# Changing a nanobody against an Hsp20 family protein

The target was an Hsp20 family protein from a Candidatus Bathyarchaeota archaeon: MKEPEPLIDIFQNGDNIMVVAELKGFRKENIKARVEKRRLVLSANAHGRSYHKILSLPKAVVPESMRMAYKNGVVEIILKKAIEAKAIKELAG

The starting binder was a nanobody of 115 residues: EVQLVESGGGLVQAGESLRLSCAASGSISSSYLVGWYRQPPGKQREGVAAIFSSGDEFYAESVKGRFAISKANAKNTVYLQMNSLRPEDTAVYYCKVNDYYGSYWGQGTQVTVSS

Predicted structure:
């Protein structure tokens, strides 16, 4: 019997990227996520089971903005999109 | 436990619209995630749109600007409005709810978009 591939999805809106991953069989403290430029590294370890995945993000993100929740076998990760440095014209001010 | 039943799928021409509904047998007002997923022929299931407990709506890049997700908690129903449909949108569409009690999937409804 082979294990099914985890369902992993990347969503976004104007300000944020949301990653949803189905990772049954782990506890929150066994799940780690970190950002490297435009890549999200998601890993999980438990007795006899390990998971490791590198995900390409559609936009650069602010690594410090990452928030993670794990409920009923589903990991939810929110990351704020990084704003490109742009001149904001304040000629009136 | 919550049972989810999708409806509204069908055969349409490219450029047309469809509205999918997902009726839940129980309350979804406490849900953390409600969303629509799809499985194209011969491909893995992929996320299409989701609403989080904050009320924020999120979309896959391929459907942004064309699809709109909504929910009516009083009716225990989730909707997906699909506009400007393309042949690439052909898939079985699934409703999903993940709440404090569990993660639930519907049976799916077929959407076929012909050119």
């Amino acid at each position: 019997m082979k294990e099914p591939e985890p369902l992993i999805d990347i969503f976004q809106n104007g300000d944020n990227i949301m990653v949803v991953a189905e990772l049954k069989g782990f506890r929150k403290e066994n799940i780690k996520a970190r950002v490297e430029k435009r890549r999200l590294v998601l890993s999980a370890n438990a007795h006899g089971r390990s998971y490791h995945k590198i995900l390409s993000l559609p936009k650069a993100v602010v690594p410090e903005s990452m928030r993670m929740a794990y409920k009923n076998g589903v990991v939810e990760i929110i990351l704020k999109k990084a704003i490109e440095a742009k001149a904001i014209k304040e000629l009136a001010g | 436990e919550v049972q989810l039943v999708e409806s509204g799928g069908g055969l349409v021409q490219a450029g047309e619209s469809l509205r999918l509904s997902c009726a839940a047998s129980g309350s979804i007002s406490s849900s953390y995630l409600v969303g629509w997923y799809r499985q194209p022929p011969g491909k893995q299931r992929e996320g299409v749109a989701a609403i989080f407990s904050s009320g924020d709506e999120f979309y896959a890049e391929s459907v942004k600007g064309r699809f709109a997700i909504s929910k009516a908690n009083a009716k225990n129903t989730v909707y997906l409005q699909m506009n400007s449909l393309r042949p690439e949108d052909t898939a079985v569409y699934y409703c999903k709810v993940n709440d404090y009690y569990g993660s639930y999937w519907g049976q799916g409804t077929q959407v076929t978009v012909s050119s």

The site lay mostly on target strands, where the hydrophobic Phe11, Met18, Val20, Val74 and Ile78 were accompanied by the polar or charged Asp9, Gln12, Glu22, Lys71 and Glu76. Target loops added Glu5, Leu7, Asn13 and Asn72.

All structures and binding effects described here were predicted by computation, not measured in a laboratory. Numbering runs sequentially along each chain and follows no antibody scheme. Each variant changed the working design, meaning the best binder so far, within its binding loops (CDR1, CDR2 and CDR3). The starting nanobody could not be placed reliably on the target.

## D99E

This change lengthened Asp99 in CDR3, whose contacts were unknown, while keeping its charge. Predicted affinity fell relative to the working design. The binder still had no reliable placement, so no contact explained the decline.

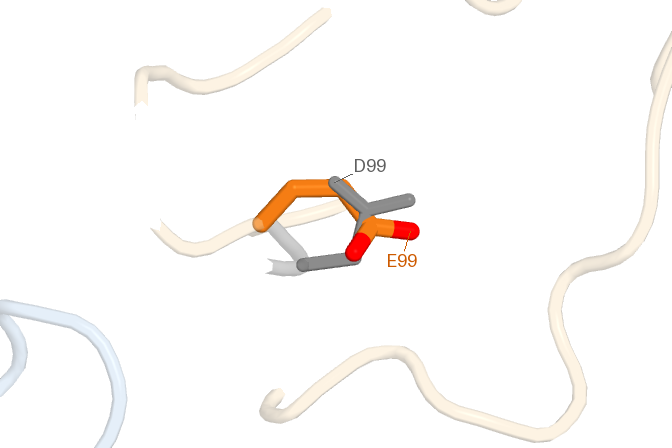
D99E, with the old binder overlaid on the new pose, the old side chain gray and the new one orange; target residues, blue in close-ups, were too distant to draw. Throughout, dashed lines are the polar contacts of just the one model drawn; a bond that most other predictions lack is treated as absent in the text.

## G102Y

Gly102 in CDR3, also without known partners, became a bulky tyrosine. In silico, affinity was about on par with the working design, and glycine stayed. The new ring found no lasting hold on the target.

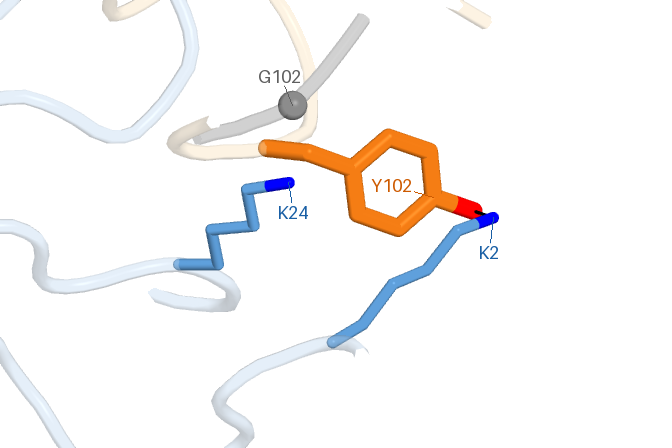
G102Y with target Lys2 and Lys24, the old binder overlaid on the new pose.

## Y32L/G102V

Aliphatic side chains replaced Tyr32 in CDR1 and Gly102 in CDR3, neither of which had assignable contacts. The pair produced weaker predicted binding. Placement remained uncertain, and neither change could be blamed alone.

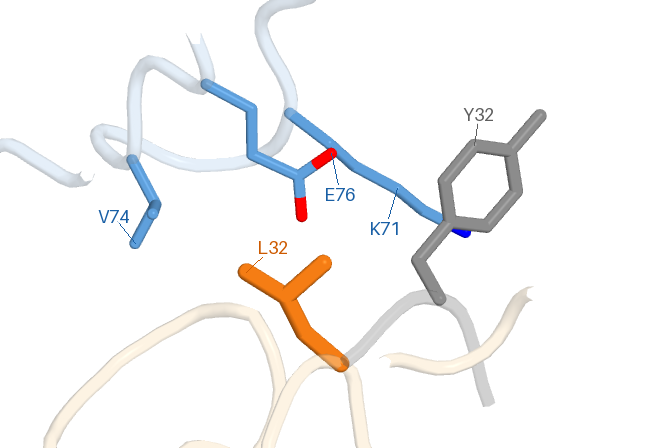
Y32L with target Lys71, Val74 and Glu76.

## F58I

Phe58 in CDR2, its partners still undefined, traded its ring for a branched side chain. The modelled interaction lost strength against the working design. The ring may have mattered, but there was no trustworthy pose to show how.

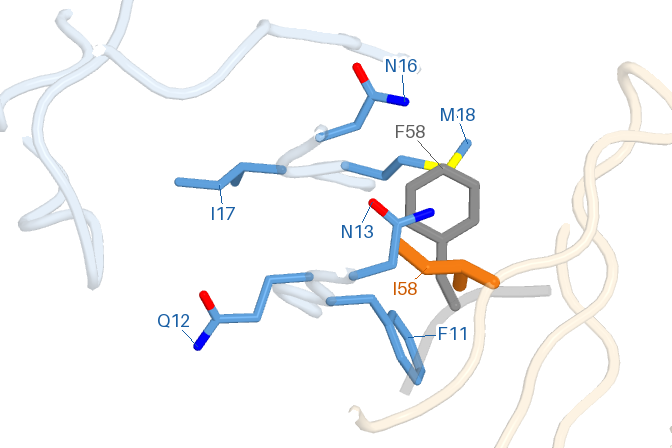
F58I with target residues including Phe11, Asn13 and Met18.

## F58W/K96N

This variant enlarged the binder's Phe58 ring and removed the charge of Lys96 in CDR3, both still without known contacts. Computed affinity dropped below that of the working design. The complex remained unresolved, and the two effects could not be separated.

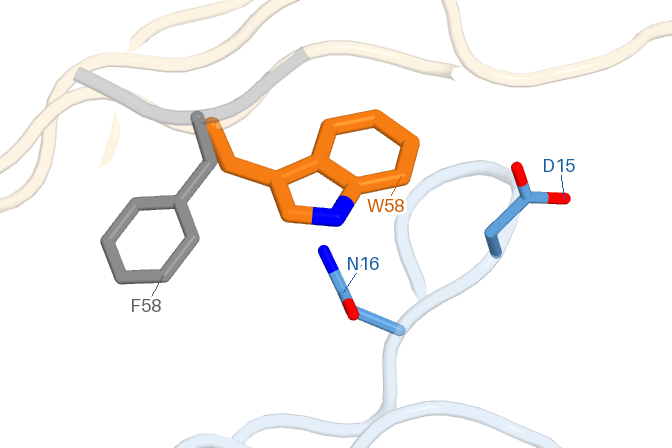
F58W with target Asp15 and Asn16, the old binder overlaid on the new pose.

## N98D

Asn98 in CDR3, with no established partner, became an acid of similar shape. In silico, affinity declined. An uncertain pose left the cause open, and the starting sequence remained the working design.

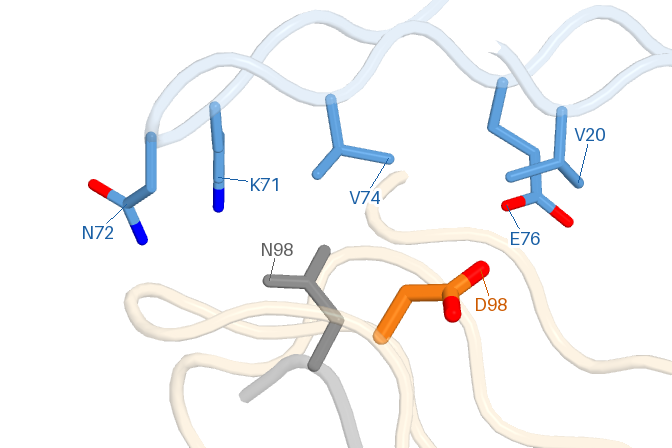
N98D with target residues including Lys71, Asn72 and Glu76.

## Y32D

The binder's Tyr32, whose contacts were unknown, became a short, negatively charged aspartate. The change produced much tighter predicted binding and was carried forward.

Asp32 formed a salt bridge with target Lys71. Pairing opposite charges plausibly helped settle the binder onto the site, something the leucine tried earlier could not have offered.

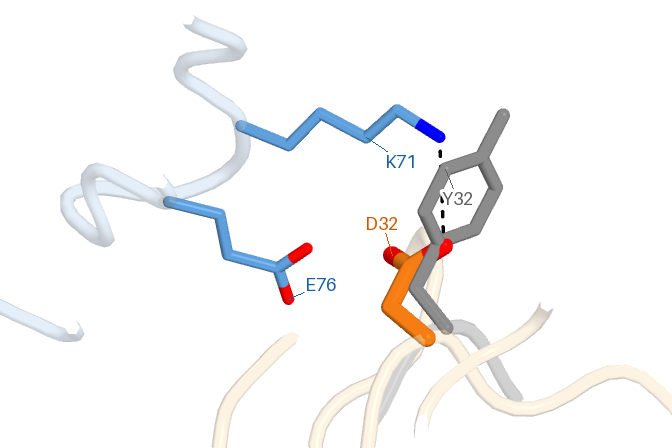
Y32D with target Lys71 and Glu76.

## S103N

Ser103 in CDR3, which had no consistent contact with the target, became asparagine. The modelled interaction gained strength, and this variant became the working design.

Asn103 hydrogen-bonded to target Glu22 and rested against target Val74, suggesting that its amide reached partners serine could not. Elsewhere, binder Leu33 met target Glu76, and binder Glu57 and Asn98 gained hydrogen bonds to target Asn13 and Lys71, respectively. An unfavorable approach between binder Lys64 and target Lys81 disappeared. So did the backbone bond from binder Tyr100 to target Asn72 and the Asp32 salt bridge, which now appeared dispensable.

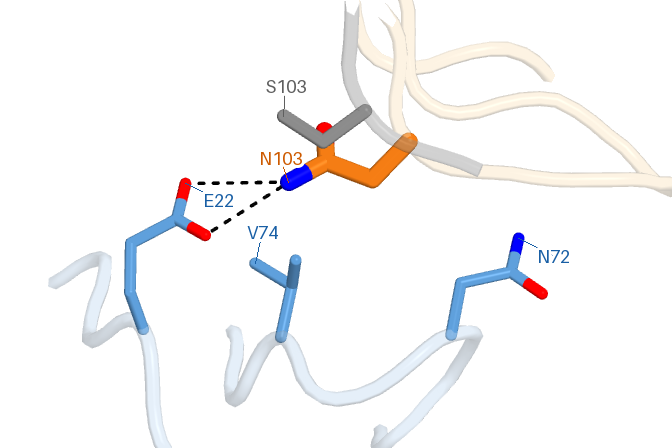
S103N with target Glu22, Asn72 and Val74.

## F58L/G102N

Binder Phe58 now lay against target Phe11, Gln12, Asn13, Asn16 and Met18, while the backbone of binder Gly102 hydrogen-bonded to target Asn72. With leucine and asparagine in their respective places, predicted affinity fell sharply. The binder no longer had a dependable pose. Lost ring packing, reduced loop freedom or both could have been responsible.

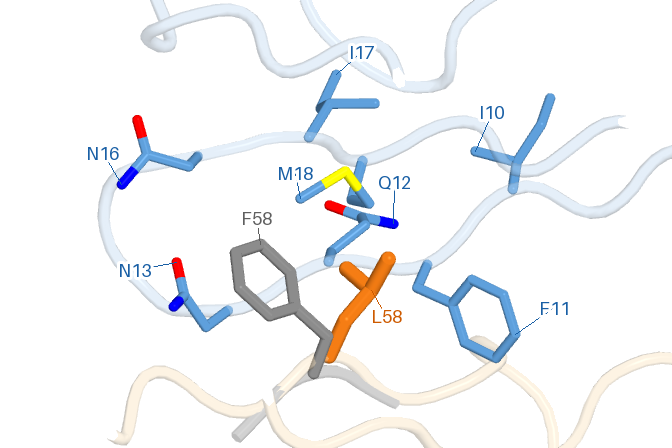
F58L overlaid on the earlier design's pose, with target residues including Phe11, Gln12 and Met18.

## F58D

Here the binder's Phe58 alone was changed, putting aspartate in place of the ring that covered target Phe11 and Met18. In silico, affinity declined steeply, and the placement again became uncertain. A small charged group was probably a poor substitute on this partly hydrophobic patch, since it offered less packing surface and would be costly to take out of water.

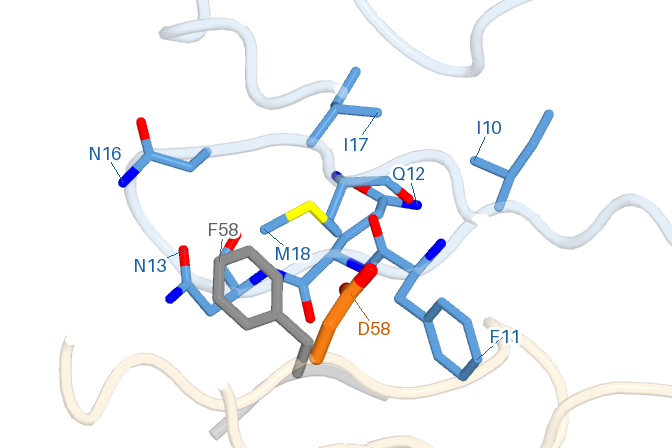
F58D overlaid on the earlier design's pose, with target residues including Phe11, Asn16 and Met18.

## D32Y/F52Q

Binder Asp32, by now without a stable partner, reverted to tyrosine, and Phe52 in CDR2, which touched target Met18, became glutamine. Together they produced tighter predicted binding, and both entered the working design.

Tyr32 leaned against target Lys71. Gln52 kept the contact with target Met18, reached Ile78 and hydrogen-bonded to Glu76; glutamine can pack with its stem while bonding through its tip. These gains apparently outweighed lost contacts from binder Leu33, Asn98 and Gly102 to target Glu76, Val74 and Asn72, respectively. Neither change could be credited alone, but the earlier advantage of Asp32 may have depended on the surrounding sequence.

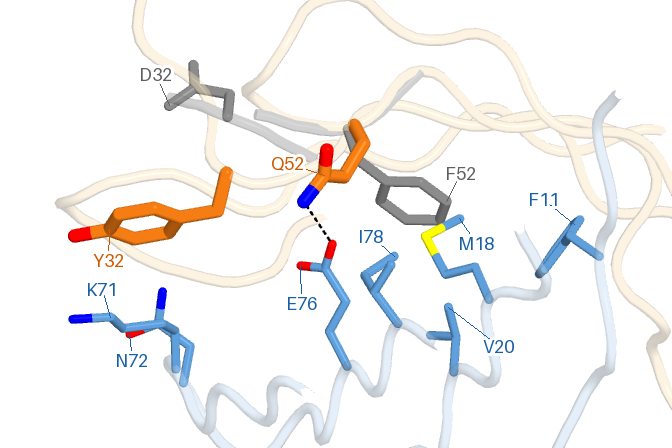
F52Q and D32Y with target residues including Met18, Lys71, Glu76 and Ile78.

## E57K

This change reversed the charge of Glu57 in CDR2, whose backbone hydrogen-bonded to target Asn13. The modelled interaction roughly kept the strength of the working design, which was retained. Lys57 made the same bond, and a backbone contact probably left the side chain's charge unimportant.

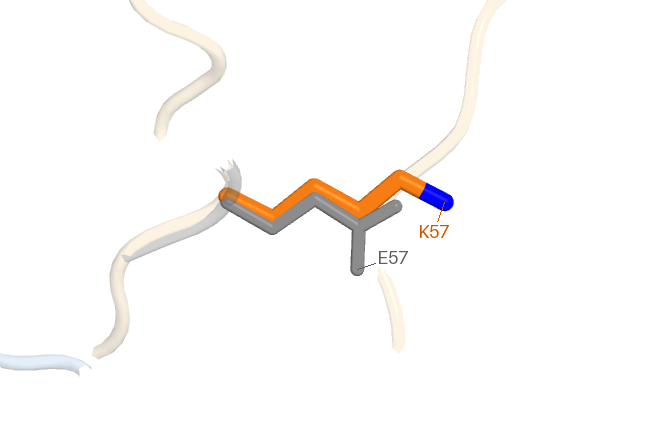
E57K, with no target residue near enough to draw.

## N103I

Binder Asn103, bonded to target Glu22 and touching Val74, became the nonpolar isoleucine. For this variant, predicted affinity fell.

Ile103 could not form that hydrogen bond and lay against target Asn72 instead. In the binder's framework, Gln44 lost its bond to target Glu5, Arg45 and Trp105 left target Leu7, and Lys64 again approached target Lys81. Changing this one residue seemed to disturb the wider interface.

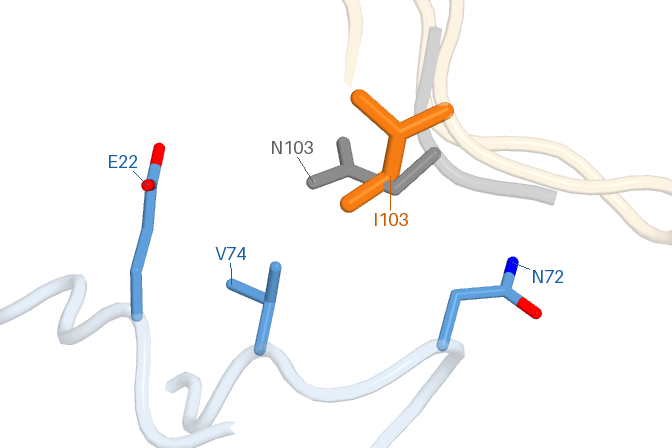
N103I with target Glu22, Asn72 and Val74.

## D99T

Binder Asp99, which held target Asn72 through a backbone hydrogen bond, became threonine. In silico, affinity was comparable to the working design, and the change was not kept. Thr99 preserved the bond, so the charge appeared unnecessary here. That did not explain why glutamate had fared worse in the starting sequence.

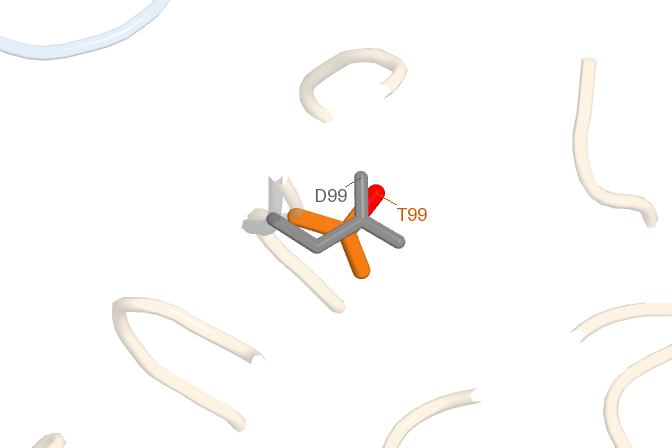
D99T, with no target residue within drawing distance.

## Q52N

This change shortened binder Gln52, which touched target Met18 and Ile78 and bonded to Glu76. It left predicted binding essentially unaltered, and glutamine stayed. Asn52 only grazed those residues, so the contacts did not account for the tie, and the glutamine's hydrogen bond may have contributed little.

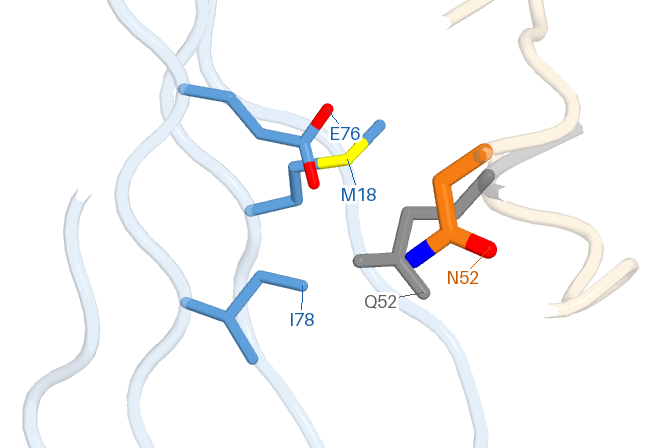
Q52N with target Met18, Glu76 and Ile78.

## G102P

Binder Gly102, now just brushing target Asn72, became proline. The modelled interaction lost a great deal of strength against the working design.

Pro102 made no persistent target contact. Binder Tyr32 gained contacts with target Ala69 and Glu76, but hydrogen bonds from binder Gln44, Asn98 and Asn103 to target Glu5, Asn72 and Glu22, respectively, were lost. Proline restricts the backbone and lacks an amide hydrogen, so it probably reshaped CDR3 and displaced its neighbors.

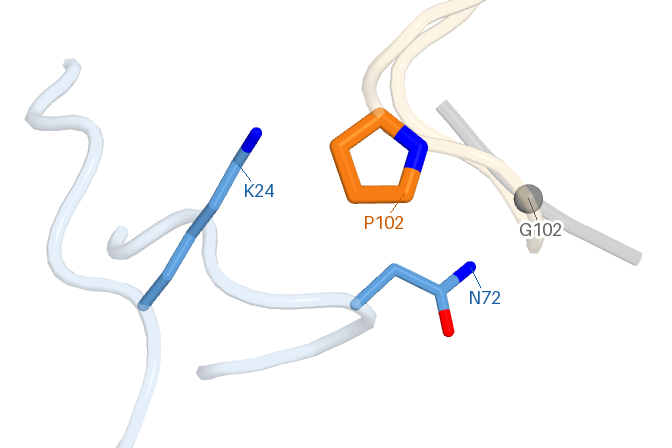
G102P with target Lys24 and Asn72, the old binder overlaid on the new pose.

## E57L

Binder Glu57, still bonded through its backbone to target Asn13, became the hydrophobic leucine. Predicted affinity stayed about level, and the working design was unchanged. Leu57 kept the bond, as lysine had, supporting the idea that the main chain did the work here.

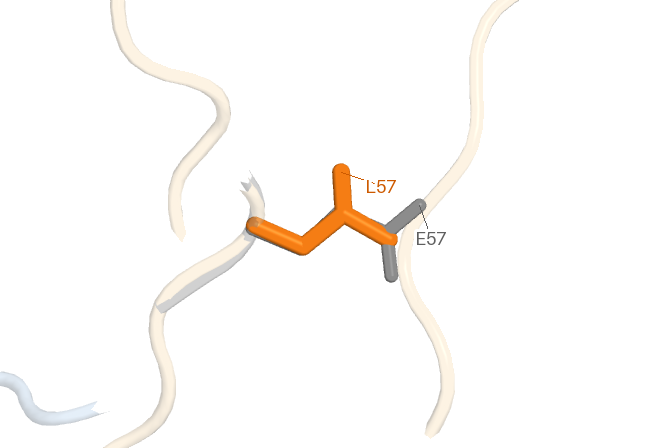
E57L, with no target residue close enough to show.

## L33V/N103Y

Leu33 in CDR1, which sat against target Met18 and Val20, was shortened to valine, while binder Asn103, partner of target Glu22 and Val74, became tyrosine. In silico, affinity declined greatly.

Val33 lost the hydrophobic contacts and only skimmed target Glu76. Tyr103 still bonded to target Glu22 and pressed against both it and Val74. Binder Gln44 lost target Glu5 and Leu7, binder Arg45 also left Leu7, and binder Lys64 neared target Lys81. A packing gap, the bulkier ring or both may have shifted the binder; keeping the Glu22 bond was not enough.

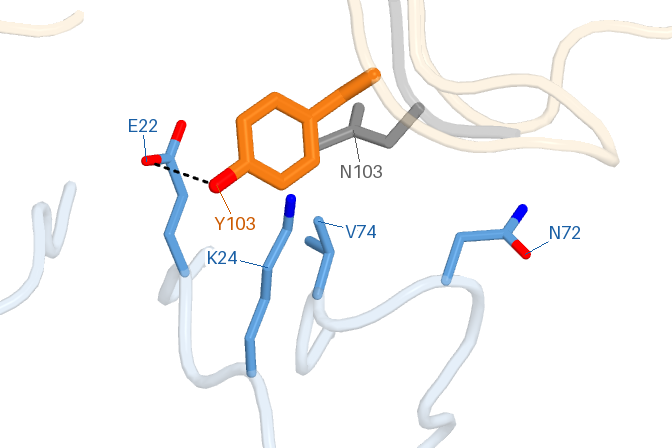
N103Y with target Glu22, Lys24, Asn72 and Val74.

## The final design

The best design was the one reached with D32Y/F52Q: EVQLVESGGGLVQAGESLRLSCAASGSISSSYLVGWYRQPPGKQREGVAAIQSSGDEFYAESVKGRFAISKANAKNTVYLQMNSLRPEDTAVYYCKVNDYYGNYWGQGTQVTVSS

Because position 32 had returned to tyrosine, it differed from the start only by F52Q/S103N. It was predicted to bind far better than the starting nanobody, with a confidently modelled interface.

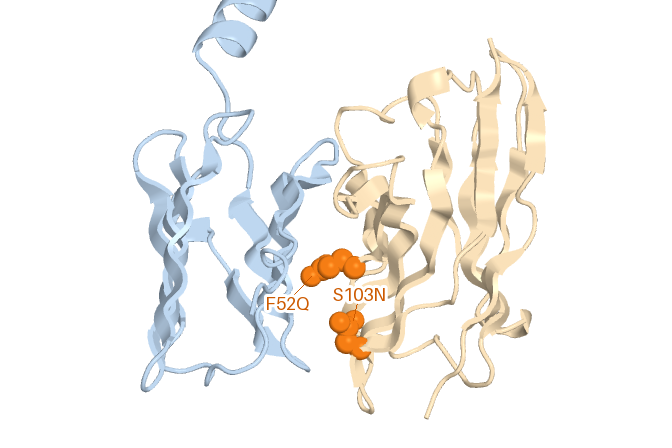
The whole final complex, with the target pale blue, the binder pale orange and side chains that differ from the start as orange spheres.

## What this target wanted from a binder

The predictions favored hydrophobic cover for target Phe11, Met18 and Val20, supplied by binder Phe58, Leu33 and Ala50. Every variant that replaced Phe58 fared worse. Nearby, binder position 52 accepted either glutamine or asparagine. At binder position 32, facing target Lys71, aspartate helped early and tyrosine served in the final design.

In CDR3, the predictions favored a compact hydrogen-bonding asparagine at 103 against target Glu22 and Val74, with a flexible glycine retained at 102. Binder Lys96 added a salt bridge to target Glu22, and the neutral amide of binder Asn98 bonded to target Lys71 and Asn72. Binder positions 57 and 99 bonded through their backbones and tolerated some substitution, especially 57.

The modelled interface also extended to binder Gln44, Arg45 and Trp105 around target Leu7, binder Gly47 at target Asp9, and binder Tyr59 and Glu61 at target Gln12. Several weaker variants lost framework contacts although only their loops had been changed. The predictions argued against aspartate or isoleucine at binder position 58, aspartate at 98, glutamate at 99, proline at 102, isoleucine at 103 and the L33V/N103Y pair.